Tuning a nanobody against an aminoglycoside acetyltransferase

A methionine sits on a helix of aminoglycoside N(6')-acetyltransferase type 1 from Acidipropionibacterium, with an aspartate one turn before it and a leucine one turn after. That enzyme is our target, and the binder is a 112-residue nanobody modelled over this patch. Every structure and binding effect described here is a computational prediction, with no measurement behind it.

The target sequence is: MTMRAAGPADLDRVMGVELESFGDWSKGRRTAWSPTAWQADLDAAAESRAVTGRLVLIEVDDDRALGVADFHHVAETCDLDRIMVLPAARGAGLAGDLLESGMRWAAGRGARRMILETHDENVAALRLYRSHGFTTISRRPGYYGPGRDALVMSAPLPAGEPASPEGPARTEENHV

The starting nanobody is: EVQLVESGGGLVQAGGSLRLSCVASGITISNRVMAWYRQPPGNERDWVATILKLGTNYADSVKGRFTVSRDNAKNTLYLQMNSLEPEDTATYYCWDPETDIWGQGTLVTVSS

Backbone model:
């Protein structure tokens, strides 16, 4: 099993994880990302030599992806846009490995924090994030539907240079 | 308007075969990522198979027995189901993740 950066040729591998994971997540509702949306991020990741960048990580076994995570770095902030592990591969620490690798990448690029949004009833994800230093900084009522809130969470990233004065984006307007 | 219409479900004895069809309109299915899911009675919807641009993936429970394919001329996605077992009893759905459109479903009942 190998973790590596994904590129434009990996769309089928990423969509394999997306579609297999879809029916197992959050009872009654989940929005899957389209092939077009994933291809755009994979193409952007291939061009991520620049100061702003995207990283898509995949964990591969026998040419099949078992997990995927998508990170987007801008200035002092890195967003975790998506993280998924196949149901049969859960419980082996793959999600933690993907998250830790993305956090190291973001810190190495000068990000001071990682931000994510998650369903407030996703107990497994919340446990994962809290064990990696994430704390809730905001709540978006009804974001996933009636009675289904999003938590906005943030973790500090170590080892950065002293930040240039840039000011973080205000978190309440990030509705993605 | 995008529509997906499943058909071909019915009652079949264990060991039998059925072929399900998903006729698409409003989209062209060639080279398109699409999937089959199923919902057993009283249970949540489960992934069955994905047809990718250059390949196919199957749930372990159906691998070797089910085959997904497409006929581009008829704009139709197929699920060939062989060696059916009572545990395959479910309503089967096709899904287009690009548009987030589901079909209405077709019921497959496998009797002992």

Numbering runs sequentially along each chain, with no antibody scheme. In the starting model, the binder's CDR1 loop touches target Met15, CDR2 lies along Asp12, Met15 and Leu19, and CDR3 reaches from that helix across to Pro35 and Thr36. Aromatic residues of the binder's framework meet target Glu20 and Phe22. Each mutant is made from the best design so far, the incumbent, and compared with it.

Would the binder bind better or worse after L52K? Much worse, by prediction. Binder Leu52, in CDR2, rests against target Asp12 and Met15. A lysine might seem a natural partner for the aspartate, but the mutant has no reliable placement on the target. Putting a charge beside the greasy methionine may cost more than a salt bridge could repay.

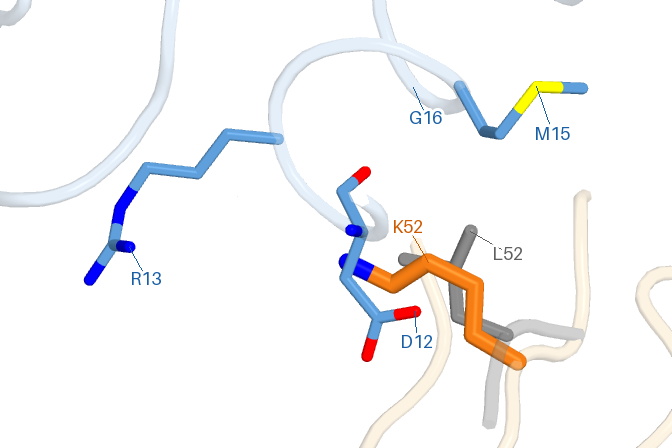
L52K overlaid on the incumbent's pose, with the old side chain gray, the new one orange, and target Asp12, Arg13, Met15 and Gly16 blue. Here and below, any dashes link polar atoms that lie close in one sampled model; some don't hold up in repeat predictions, and the text doesn't count them.

How would binding shift if the binder took on E98L? It is predicted to weaken sharply. Binder Glu98, in CDR3, leans on target Pro35 and hydrogen-bonds to the backbone and side chain of Thr36. Leucine's side chain cannot make those bonds, which plausibly explains why the modelled complex becomes uncertain.

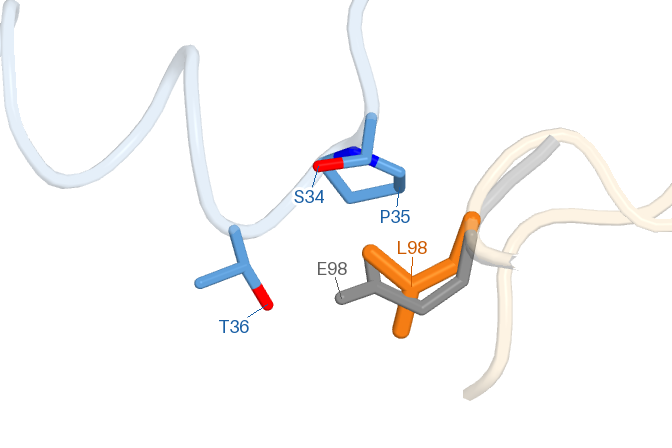
E98L overlaid on the incumbent's pose, beside target Ser34, Pro35 and Thr36.

Is N57Y a good idea or a bad one for binding? A bad one, as predicted binding drops steeply. Binder Asn57, in CDR2, only grazes target Gly16, and with tyrosine there the nanobody finds no convincing fit. The ring may be too bulky for the space beside the helix, though so light an original contact says little about the cause.

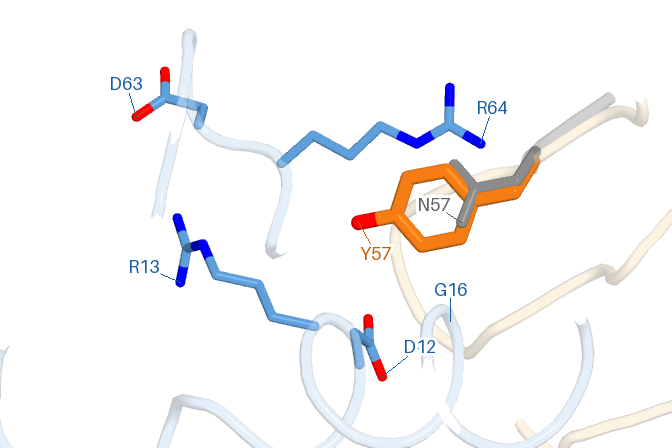
N57Y among target Asp12, Arg13, Gly16, Asp63 and Arg64.

Is this binder improved by T50D? It appears not; computed binding is far worse. Binder Thr50, in CDR2, sits against target Leu19, while the aspartate version cannot be placed with confidence. Threonine has a methyl group to offer a hydrophobic neighbour, whereas aspartate would probably have to shed water from its charge and get nothing back from the leucine.

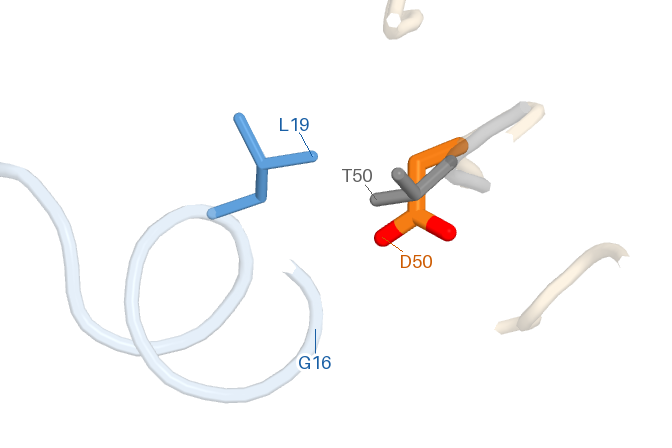
T50D next to target Gly16 and Leu19.

Up, down or flat: what does P97F do to binding? Down, and a long way, in the prediction. Binder Pro97, in CDR3, nestles among target Met15, Leu19 and Pro35. Phenylalanine is hydrophobic enough for that company, yet no clear binding mode emerges. The spot may need proline's compact ring, or the constraint it puts on the loop.

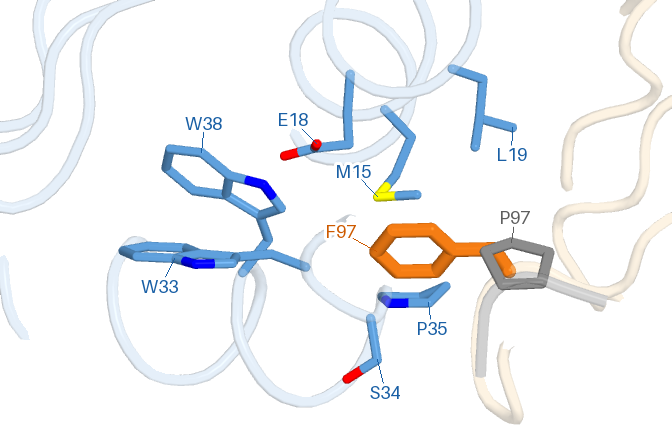
P97F overlaid on the incumbent's pose, with target residues including Met15, Leu19, Pro35 and Trp38.

Does the nanobody bind better or worse with E98Q? Far worse, the model suggests. Glutamine is about the size of binder Glu98 and can still hydrogen-bond, but the arrangement at target Pro35 and Thr36 gives way to an uncertain complex. This points to the charge. Those target residues begin a helix, where free backbone NH groups tend to welcome a carboxylate.

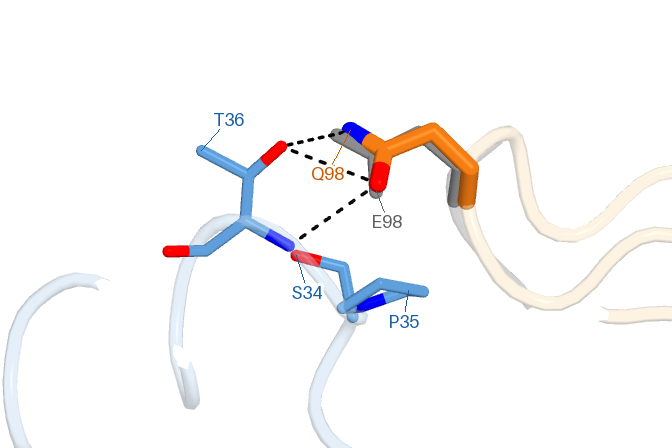
E98Q beside target Ser34, Pro35 and Thr36.

Which way would binding move with L52F? It is expected to weaken greatly. Phenylalanine keeps binder position 52 hydrophobic, but the mutant lacks a dependable docking geometry. A broad, rigid ring may not fit where leucine lies against target Asp12 and Met15.

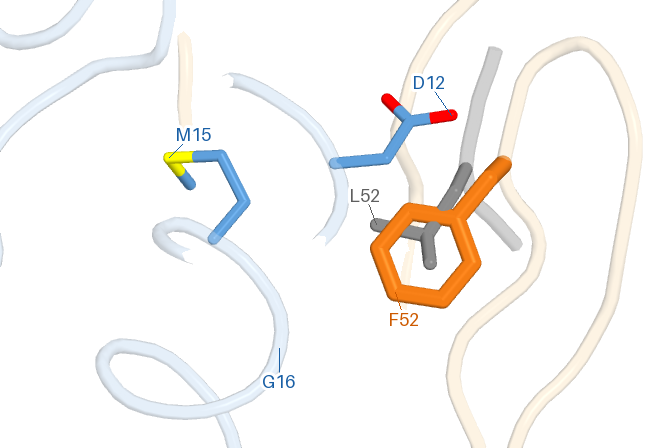
L52F with target Asp12, Met15 and Gly16.

What about L52V, good idea or bad? Bad, with a large fall in predicted affinity and no settled position on the target. Valine is a carbon shorter than binder Leu52 and may fail to reach target Asp12 and Met15. Excess bulk therefore cannot be the whole story at this position.

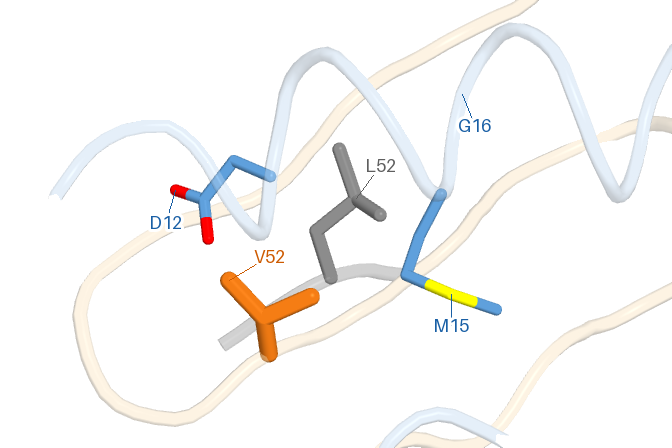
L52V alongside target Asp12, Met15 and Gly16.

Does V33L improve the binder? Apparently not; modelled binding worsens a great deal. Binder Val33, in CDR1, touches target Met15, and the leucine mutant yields no trustworthy complex. Leucine adds a carbon but also moves the branch point away from the backbone, so it may present an awkward shape to the methionine.

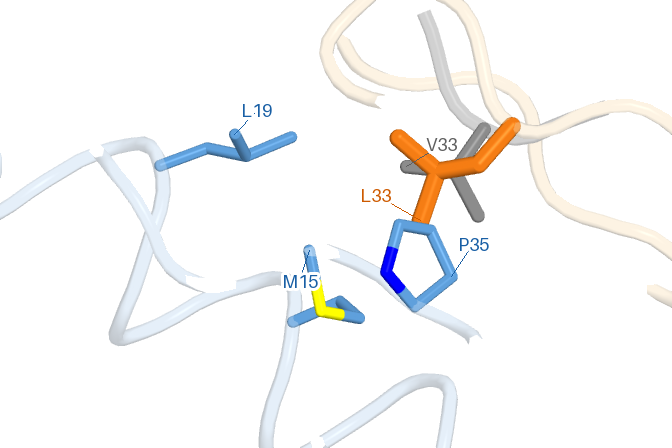
V33L near target Met15, Leu19 and Pro35.

Does binding go up, go down or stay flat with L52I? Sharply down, according to the calculation. Isoleucine has the same atoms as binder Leu52, yet the fit against target Asp12 and Met15 is no longer predicted with any assurance. Taken with lysine, phenylalanine and valine, this suggests that the position depends on leucine's particular shape.

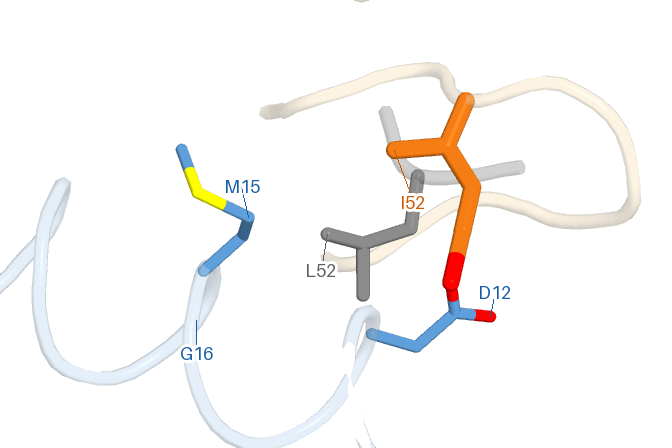
L52I facing target Asp12, Met15 and Gly16.

Would binding be better or worse after L54E? Much better, by prediction, and this mutant becomes the incumbent. Binder residue 54, in CDR2, hydrogen-bonds through its backbone to target Asp12 both before and after the change, so the contacts do not explain the gain. One possibility is that glutamate suits a water-facing spot better than leucine and helps the loop keep its shape.

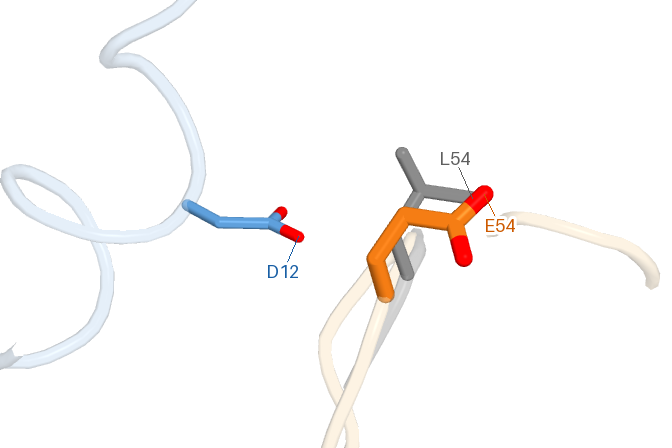
L54E beside target Asp12.

How would binding shift if this incumbent, carrying Glu54, took on L52K? It is predicted to weaken severely. Binder Leu52 still lies against target Asp12 and Met15, and lysine again leaves the docking unresolved. A new negative charge two residues away does not seem to relax the preference for leucine.

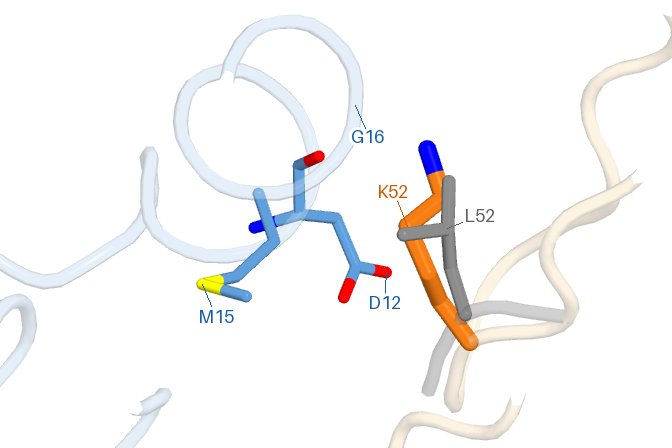
L52K overlaid on the pose of the Glu54 design, with target Asp12, Met15 and Gly16.

Is V33I a good or a bad move for binding? A good one: predicted affinity rises, and the change joins L54E in the incumbent. Where binder Val33 touches only target Met15, Ile33 also reaches Leu11 and Pro35. Elsewhere, binder Asn57 comes to rest against target Arg64. Isoleucine keeps valine's branch next to the backbone while extending one arm, which may be why it gains where leucine loses, although the leucine mutant lacks Glu54.

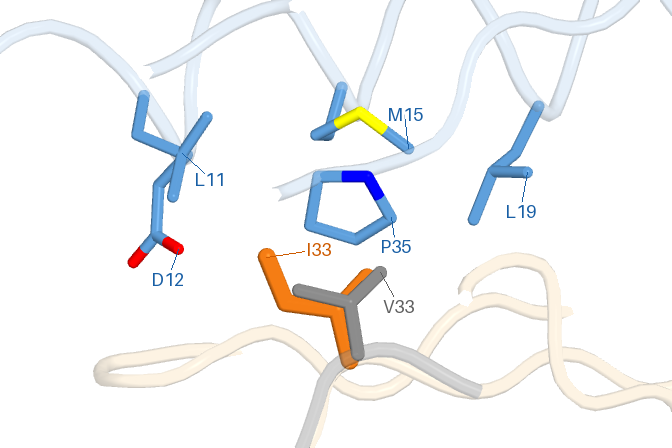
V33I among target Leu11, Asp12, Met15, Leu19 and Pro35.

Is the incumbent improved by P97S? It seems not; predicted binding is far weaker. Binder Pro97 fits among target Met15, Leu19 and Pro35, and with serine the model cannot settle on a complex. Serine is small and polar, and phenylalanine large and greasy, so their shared result suggests that proline's own shape and stiffness matter.

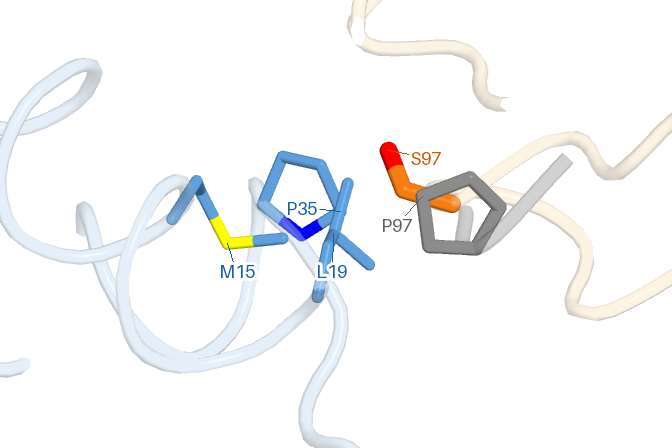
P97S overlaid on the incumbent's pose, with target Met15, Leu19 and Pro35.

Up, down or flat for binding with E98K? Well down, as computed. Binder Lys98 still touches target Pro35, but it loses glutamate's packing and hydrogen bonds at Thr36. The effects spread: binder Asn57 leaves target Arg64 and binder Pro97 leaves target Met15, while binder Lys53 picks up a contact with target Asp12. As with leucine and glutamine, the likely problem is the missing negative charge at the start of the helix.

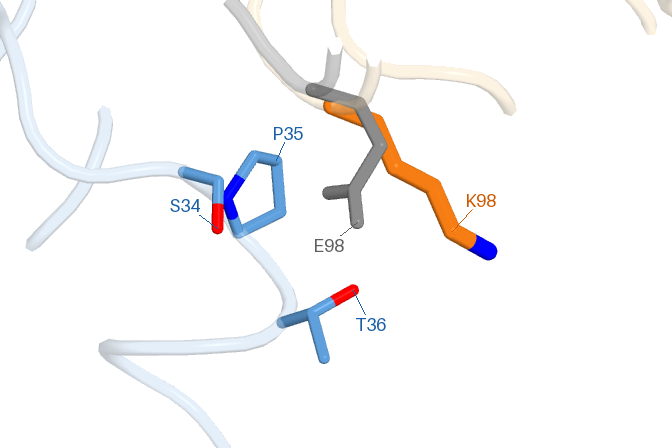
E98K next to target Ser34, Pro35 and Thr36.

The best design overall is V33I/L54E, which has a confidently modelled interface and is predicted to bind far better than the starting nanobody.

Its sequence is: EVQLVESGGGLVQAGGSLRLSCVASGITISNRIMAWYRQPPGNERDWVATILKEGTNYADSVKGRFTVSRDNAKNTLYLQMNSLEPEDTATYYCWDPETDIWGQGTLVTVSS

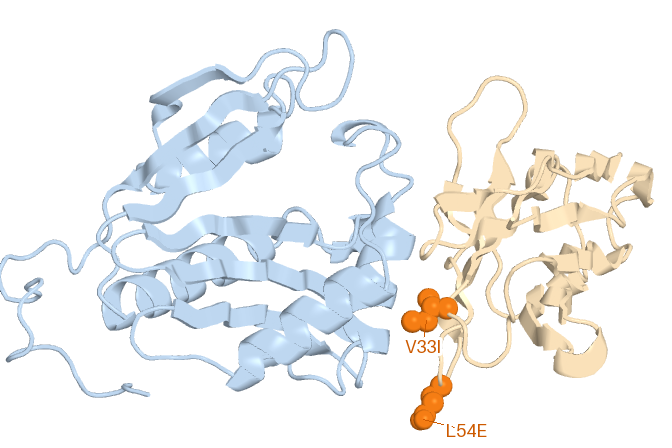
The whole V33I/L54E complex, with the target pale blue, the binder pale orange and the changed side chains as orange spheres.

What the predictions favor on this target is a closely fitted hydrophobic cover for Met15, Leu19 and Pro35, with polar anchors on either side. The binder supplies that cover with isoleucine at 33, proline at 97 and threonine at 50. Binder Tyr37, Trp95 and Trp102 gather around target Phe22, and binder Trp47 lies against target Glu20, though no mutant tests these aromatics.

One anchor is binder Glu98, whose carboxylate appears to be what target Thr36 needs. The other is the backbone of binder residues 53 and 54, bonded to target Asp12, with glutamate strongly preferred over leucine at 54. Beside them the predictions favor leucine at binder position 52, which in the final model rests on target Asp12.

The changes to avoid, as modelled, are a charge at binder position 50 or 52, an aromatic ring at 52, 57 or 97, and the loss of either Pro97 or the negative charge at 98. Even close relatives deserve suspicion: isoleucine is favored over leucine at 33 and the reverse holds at 52, so where a side chain branches seems to matter as much as how greasy it is.